Mutating a minibinder against a C-type lysozyme inhibitor domain-containing protein

The target is a C-type lysozyme inhibitor domain-containing protein from Bacteriovoracales, possibly a single domain of it.

Target sequence: MKSLLLFAILLFSINTFASSGYSCERLDGTATLDVEFINESQAGVSEVSDDVGWAVTASYEKMVIPTKPYAVITRFELDNGAILKVFDIDTSSLGILVYPNGPTYFYSCES

Starting binder: QEFDASRMILFGLNEEMYKLIIQLMKLIKELKKNKGSDQEDIRQKIQEIQDKIIRNQRAMAADEAQ

Predicted structure:
């Protein structure tokens, strides 16, 4: 028994990041986007649509919204020049990808 | 620095943007629950919110650029 409290503490320590990224669907239904965290500052980001796709490395930074501790924004600077922002609010994740001098796309993401 | 207004702009957030993102998240959930022809109405509402988000982002970028 006495180990139950210690066991619970160990479970919390082991239960860090179960998810290592995002799986996203573009809202127009034409593409999927995947994010794979590599380390504390870098991630792999890829998108596949029809017969074409890309995969790049990105640097990223997280910001917790000061008045909403369950809201986090992760900003990715992709090596192709695009900016991806993922908004984690409550149980939902929304991605917004902006290409330089180009379109903006929206994604429904899951982690 | 965490409460710096410039960081909020860099991350693309203000009070209006937060409200728009919440609205969009709710519409996406509705889209996933509905099948068939009801999806067209929901998708139109989603497009309207997307346009507002893009407009808000452009406005924030213009203000920062001086």

All structures and outcomes here are computed predictions, and none has been checked by experiment.

The first mutant, F3T, M8R and Q57F, is predicted to be tolerated, ranking level with the starting design. Binder positions 3 and 8 give up their packing against target Pro66 and Met63, while Phe57 in helix 3 settles against target Ile96. The hydrophobic gain may offset the losses.

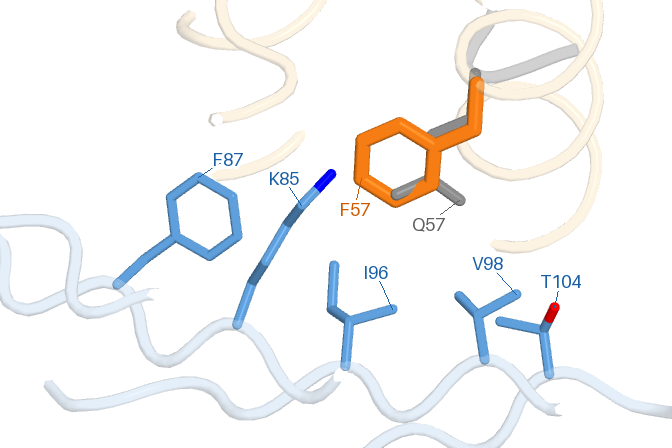
Q57F near target Lys85, Ile96 and Val98, with the old side chain gray, the new one orange and target residues blue. The close-ups each come from a single predicted structure, whose polar contacts are dashed; the text follows the consensus of the predictions, so the two can differ.

F3G, Y18Q and I21A are also predicted to be tolerated. In binder helix 2, Gln18 trades packing on target Ile89 for a hydrogen bond to the Pro69 backbone, and little Ala21 loses its hold on target Phe87 and Leu94. Binder Met17 moves against Phe87 and Gln57 bonds to target Lys85, perhaps compensating.

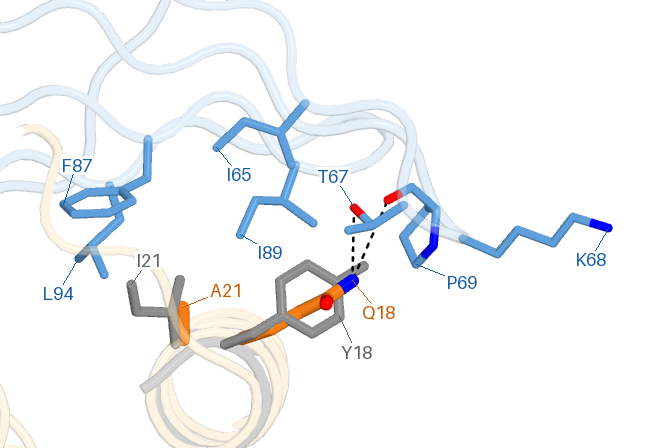
Y18Q and I21A near target Pro69, Phe87, Ile89 and Leu94.

For L10Y, K29T and I54L, the prediction is neutral. Tyr10 in binder helix 1 adds hydrogen bonds to target Glu61, Arg75 and Glu77, while Leu54 keeps isoleucine's contacts with target Thr104 and Phe106. The added bonds bring no net gain, possibly because those charged groups must shed water to form them.

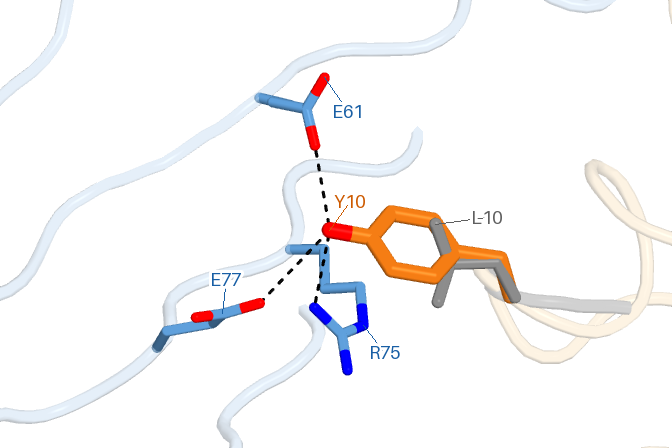
L10Y beside target Glu61, Arg75 and Glu77.

The mutant F11Y, Y18F and M25F is predicted to be damaging. Binder Tyr11 gains a hydrogen bond to target Glu61 but leaves Lys62, and Phe25 no longer reaches target Phe87 as methionine did. Binder Lys32 also loses its bond to target Ser108. A hydroxyl or a rigid ring may fit these close-packed sites poorly, but no mutation is isolated.

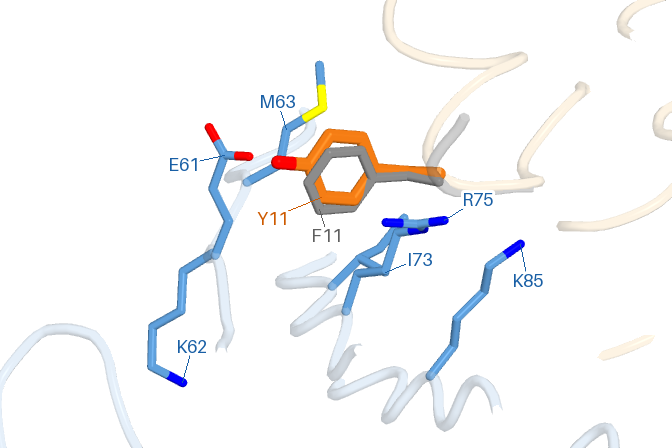
F11Y among target Glu61, Lys62, Met63, Ile73 and Arg75.

F3K, I21V and M25L leave the prediction essentially unchanged. Binder Val21 retains target Phe87 and Leu94 and adds Ile89, while Leu25 withdraws from target Phe87 and Ser93. Binder Met17 now covers Phe87 too, so this greasy patch seems to accept shorter aliphatic side chains.

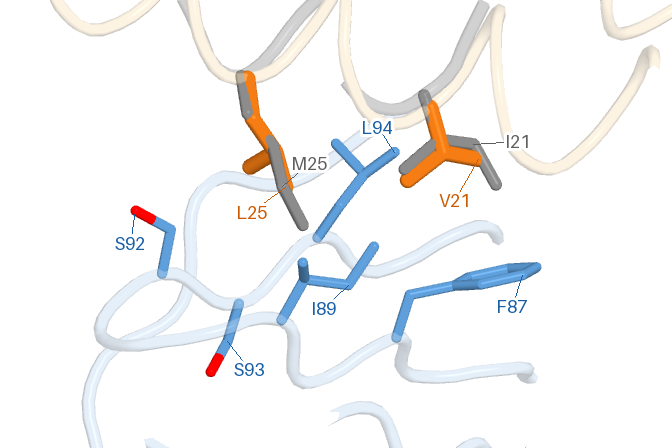
M25L and I21V over target Phe87, Ile89 and Leu94.

M8N, E15D and Y18L are predicted to be tolerated. Binder Asn8 only grazes target Met63, Leu18 loosens from target Ile89, and position 15 stays out of the interface. Binder Leu13 picks up Met63, which may make up some of the difference.

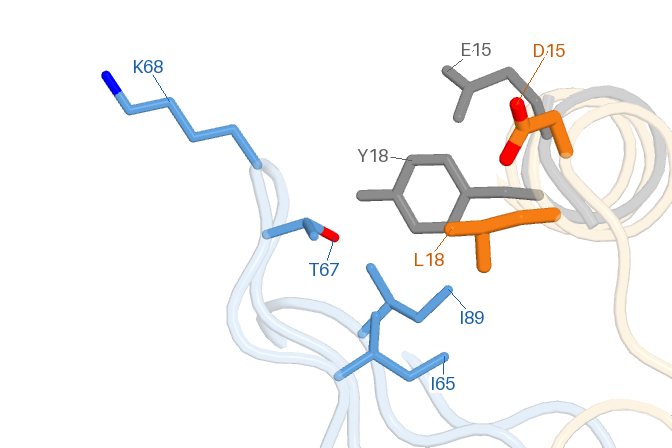
Y18L and E15D, with target Ile65, Thr67 and Ile89.

The combination S6R, L13F and M25L is predicted to be advantageous and becomes the best design so far. Binder Arg6, like serine, makes no lasting contact. Phe13, in the loop after helix 1, meets target Ile65 and Ile73 as leucine did, and Leu25 narrows its contacts to target Ser92 and Leu94, while binder Ile21 gains target Ile89. The larger ring may cover the isoleucines better, but the contacts do not establish the cause.

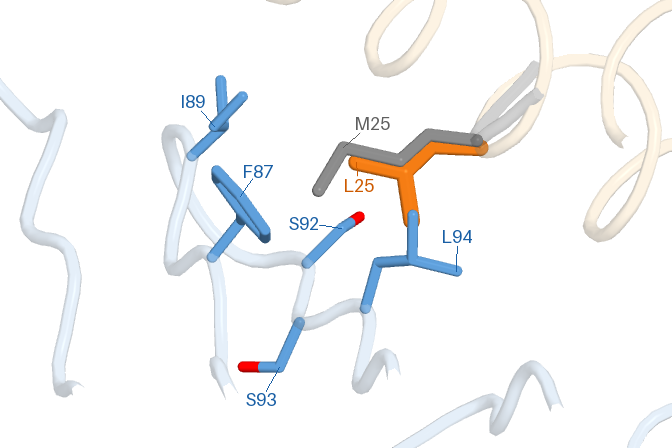
M25L beside target Phe87, Ile89, Ser92 and Leu94.

On this new background, I21V, I22T and Q50E are predicted to be damaging, and the binder adopts a different pose. Its Val21 moves to target Ile65, Pro69 and Ala71, Thr22 leaves target Ile89, and Glu50 abandons target Phe106 for Phe87 and a salt bridge with Lys85. Since Val21 was tolerated earlier, the polar or charged replacements at 22 and 50 are likelier causes.

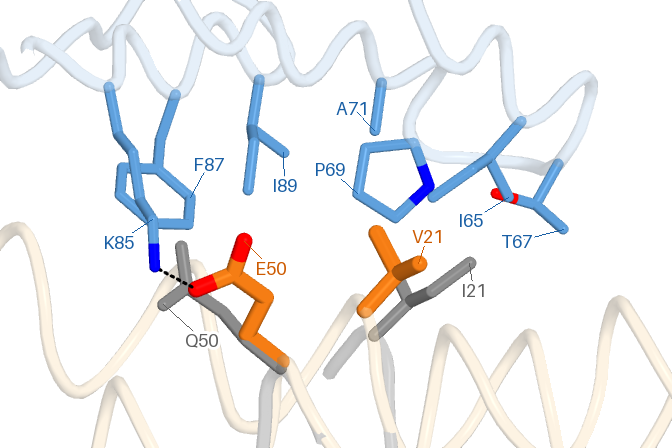
I21V and Q50E, with the old binder laid onto the new pose, near target Ile65, Pro69, Lys85 and Phe87.

F3P, L10K and Y18L come out as tolerated in the prediction. Binder Lys10 loses leucine's packing on target Arg75 and its backbone bonds to Arg75 and Lys85, and Leu18 slips away from target Ala71 and Ile89. Binder Leu25 takes up Ile89 and Ile22 reaches target Pro69, perhaps balancing this.

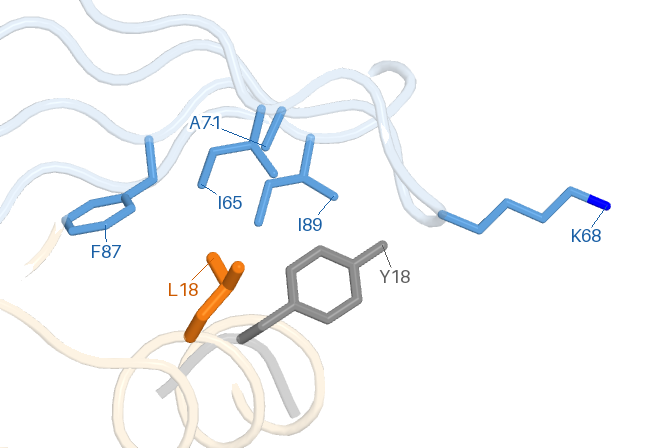
Y18L near target Ile65, Ala71, Phe87 and Ile89.

L10F, I21V and Q57D are predicted to be advantageous, and this mutant is carried forward as the best design so far. Binder Phe10 lies against target Arg75, a suitable partner for an aromatic ring. Val21 keeps target Phe87, Ile89 and Leu94, with binder Met17 joining it on Phe87. Asp57 replaces a glancing glutamine contact with a salt bridge to target Lys85. That charge pair is a plausible contributor, though it is never tested alone.

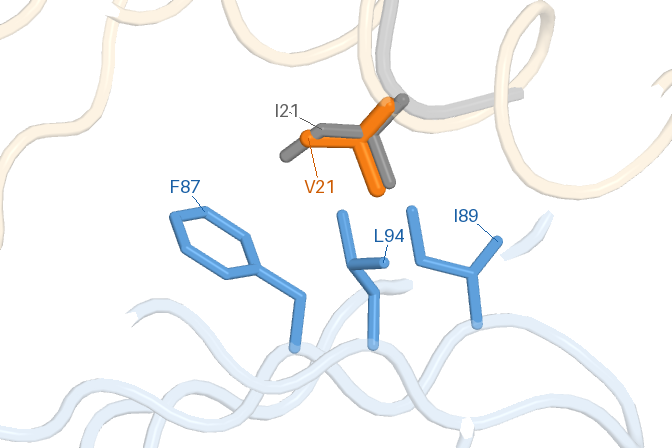
I21V against target Phe87, Ile89 and Leu94.

No real change is predicted for D4A, Y18L and E30Q. Binder positions 4 and 30 stay clear of the target. Leu18 keeps target Thr67 but loses tyrosine's contacts with Ala71 and Ile89 and its bond to the Pro69 backbone. Binder Leu25 again fills in at Ile89, suggesting that neighbors can share this job.

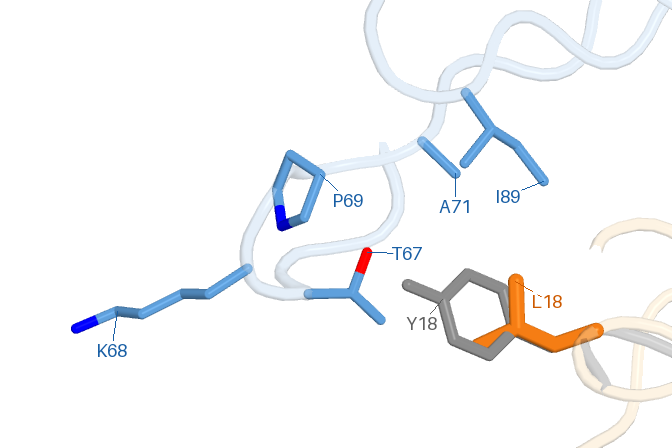
Y18L near target Thr67, Pro69, Ala71 and Ile89.

K32N, Q50Y and I53L are predicted to be severely damaging. The shorter binder Asn32 loses lysine's hydrogen bond to target Ser108. Tyr50 and Leu53 still touch target Phe106, and Tyr50 adds target Leu27, but binder Leu24 loses Phe106. The bulky tyrosine may crowd this corner, although the contacts hardly explain so large a drop.

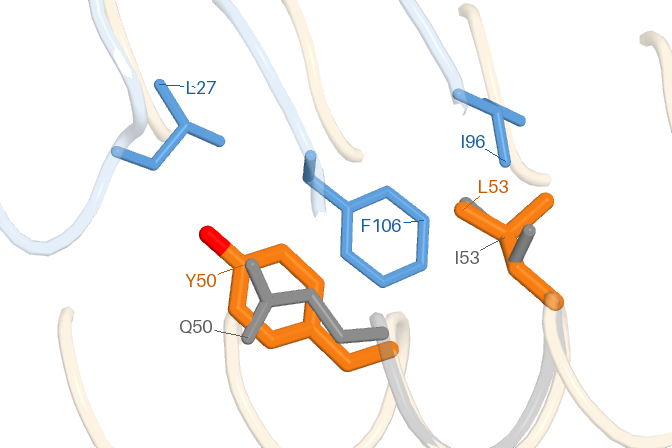
Q50Y and I53L around target Leu27 and Phe106.

The prediction for R7H, F13I and Y18F is damaging. Binder His7 loses arginine's salt bridge to target Glu61 and its bond to the Lys62 backbone. Ile13 shifts from target Ile65 toward Lys85 and Phe87, Phe18 has no hydroxyl to offer the target's Pro69 backbone, and binder Phe10 leaves target Arg75. Since Leu18 also lacked the Pro69 bond and was tolerated, the lost salt bridge and rearranged helix 1 contacts are stronger suspects.

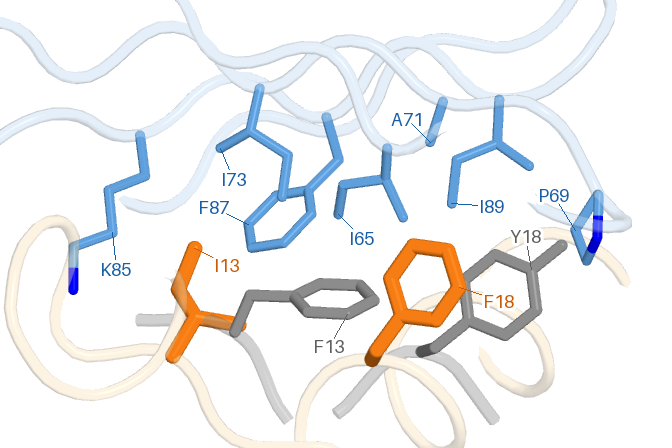
Y18F and F13I near target Ile65, Pro69, Ile73 and Phe87.

F3L, L24I and L25I are predicted to be tolerated. Binder Leu3 lets go of target Ile65 and Pro66. In helix 2, both isoleucines stay on target Leu94, although Ile24 loses target Phe106. That particular contact therefore looks dispensable.

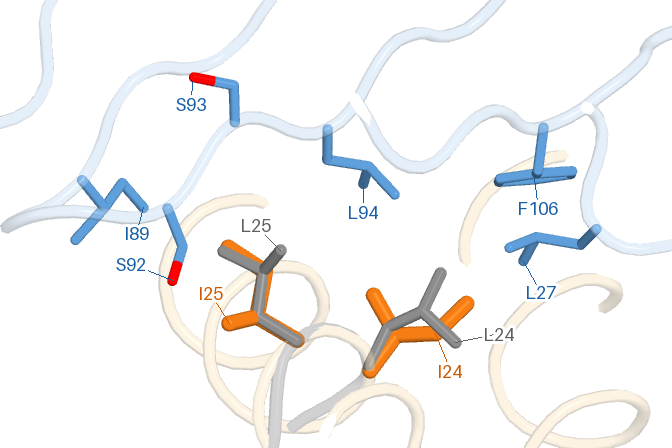
L25I and L24I beside target Ser92, Leu94 and Phe106.

A strongly damaging result is predicted for G12E, Y18H and I54T. Binder Glu12 makes no stable contact, and His18 bonds to target Thr67 and the Pro69 backbone but leaves Ala71 and Ile89. Thr54 merely brushes target Thr104 and Phe106, and binder Phe10 loses target Arg75. The loop may need glycine's flexibility, or position 54 a larger hydrophobe; this mutant cannot separate the two.

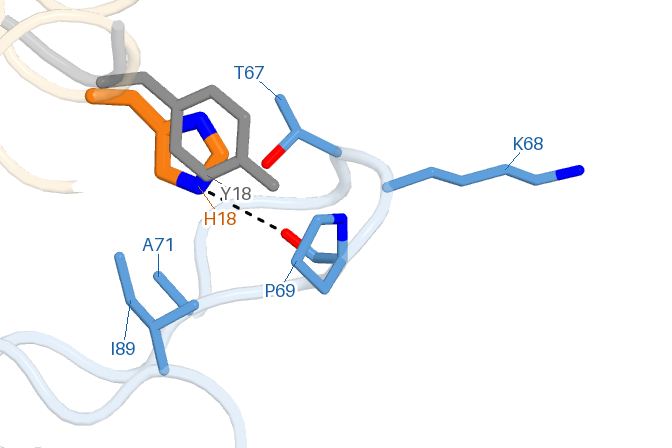
Y18H near target Thr67, Pro69, Ala71 and Ile89.

F3L, F13M and L24V are neutral in the prediction. Binder Met13 preserves the ring's contacts with target Ile65 and Ile73 and adds Phe87, so a flexible hydrophobe appears to serve here too. Val24 holds target Leu94 while losing Phe106, and Leu3 again disengages.

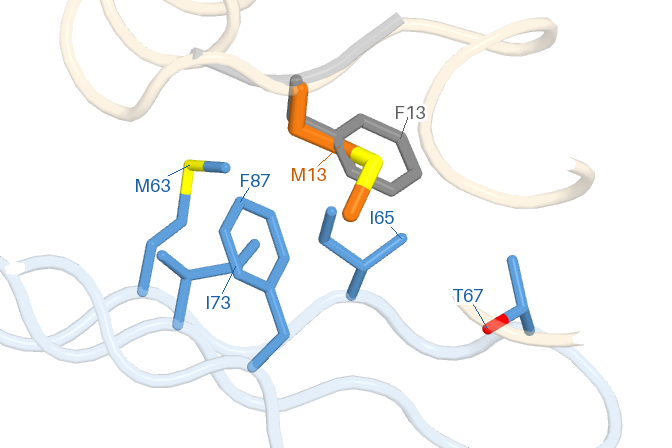
F13M among target Ile65, Ile73 and Phe87.

The mutant F3M, M8E and I28S is predicted to be tolerated. Binder Met3 leaves the target, Glu8 rests against target Met63 and Ile65, and Ser28 largely gives up target Leu27, which binder Leu24 picks up. Binder Lys32 loses its bond to target Ser108, so losing that bond alone is unlikely to explain the earlier drops.

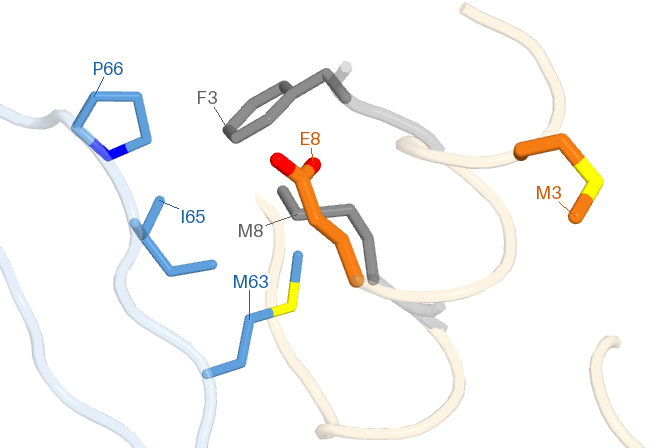
M8E and F3M near target Met63, Ile65 and Pro66.

The best design overall carries S6R, L10F, L13F, I21V, M25L and Q57D. It ranks above the start, and its interface is predicted with confidence.

Final binder: QEFDARRMIFFGFNEEMYKLVIQLLKLIKELKKNKGSDQEDIRQKIQEIQDKIIRNDRAMAADEAQ

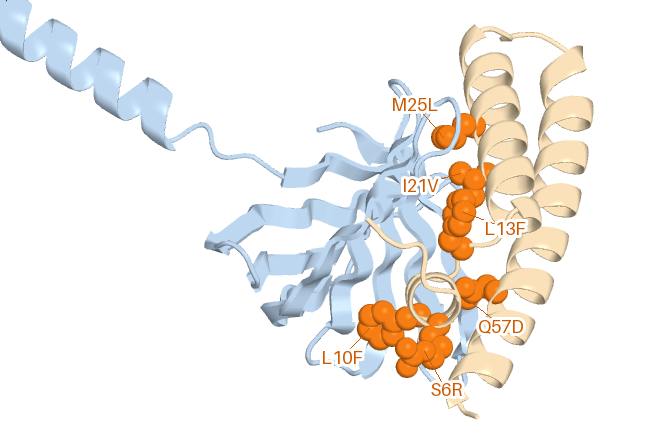
The final complex, with the target pale blue, the binder pale orange and side chains that differ from the start as orange spheres.

The predictions favor a binder that covers the target's exposed strands with hydrophobic side chains and pairs with the charges beside them. Binder Phe11 and phenylalanine or methionine at 13 cover the target's Met63, Ile65 and Ile73 patch, with Phe10 against target Arg75. Modest aliphatic residues at binder 21, 22, 24 and 25, helped by Met17, suit target Phe87, Ile89 and Leu94. Binder Gln50, Ile53 and isoleucine or leucine at 54 sit on target Phe106. The favored charge pairs are binder Arg7 with target Glu61 and binder Asp57 with target Lys85. Binder positions 3 and 8 are permissive, and 18 accepts leucine or glutamine, though its phenylalanine and histidine variants appear only in damaging mutants.

The predictions argue for caution with replacing binder Arg7, Phe11 or Gly12, putting threonine at 22 or 54, and placing an acid or bulky ring at 50. Each comes with other mutations, so its individual cost is an inference. Extra hydrogen bonds do not reliably improve the predicted interface, and the favored designs keep their hydrophobic coverage intact.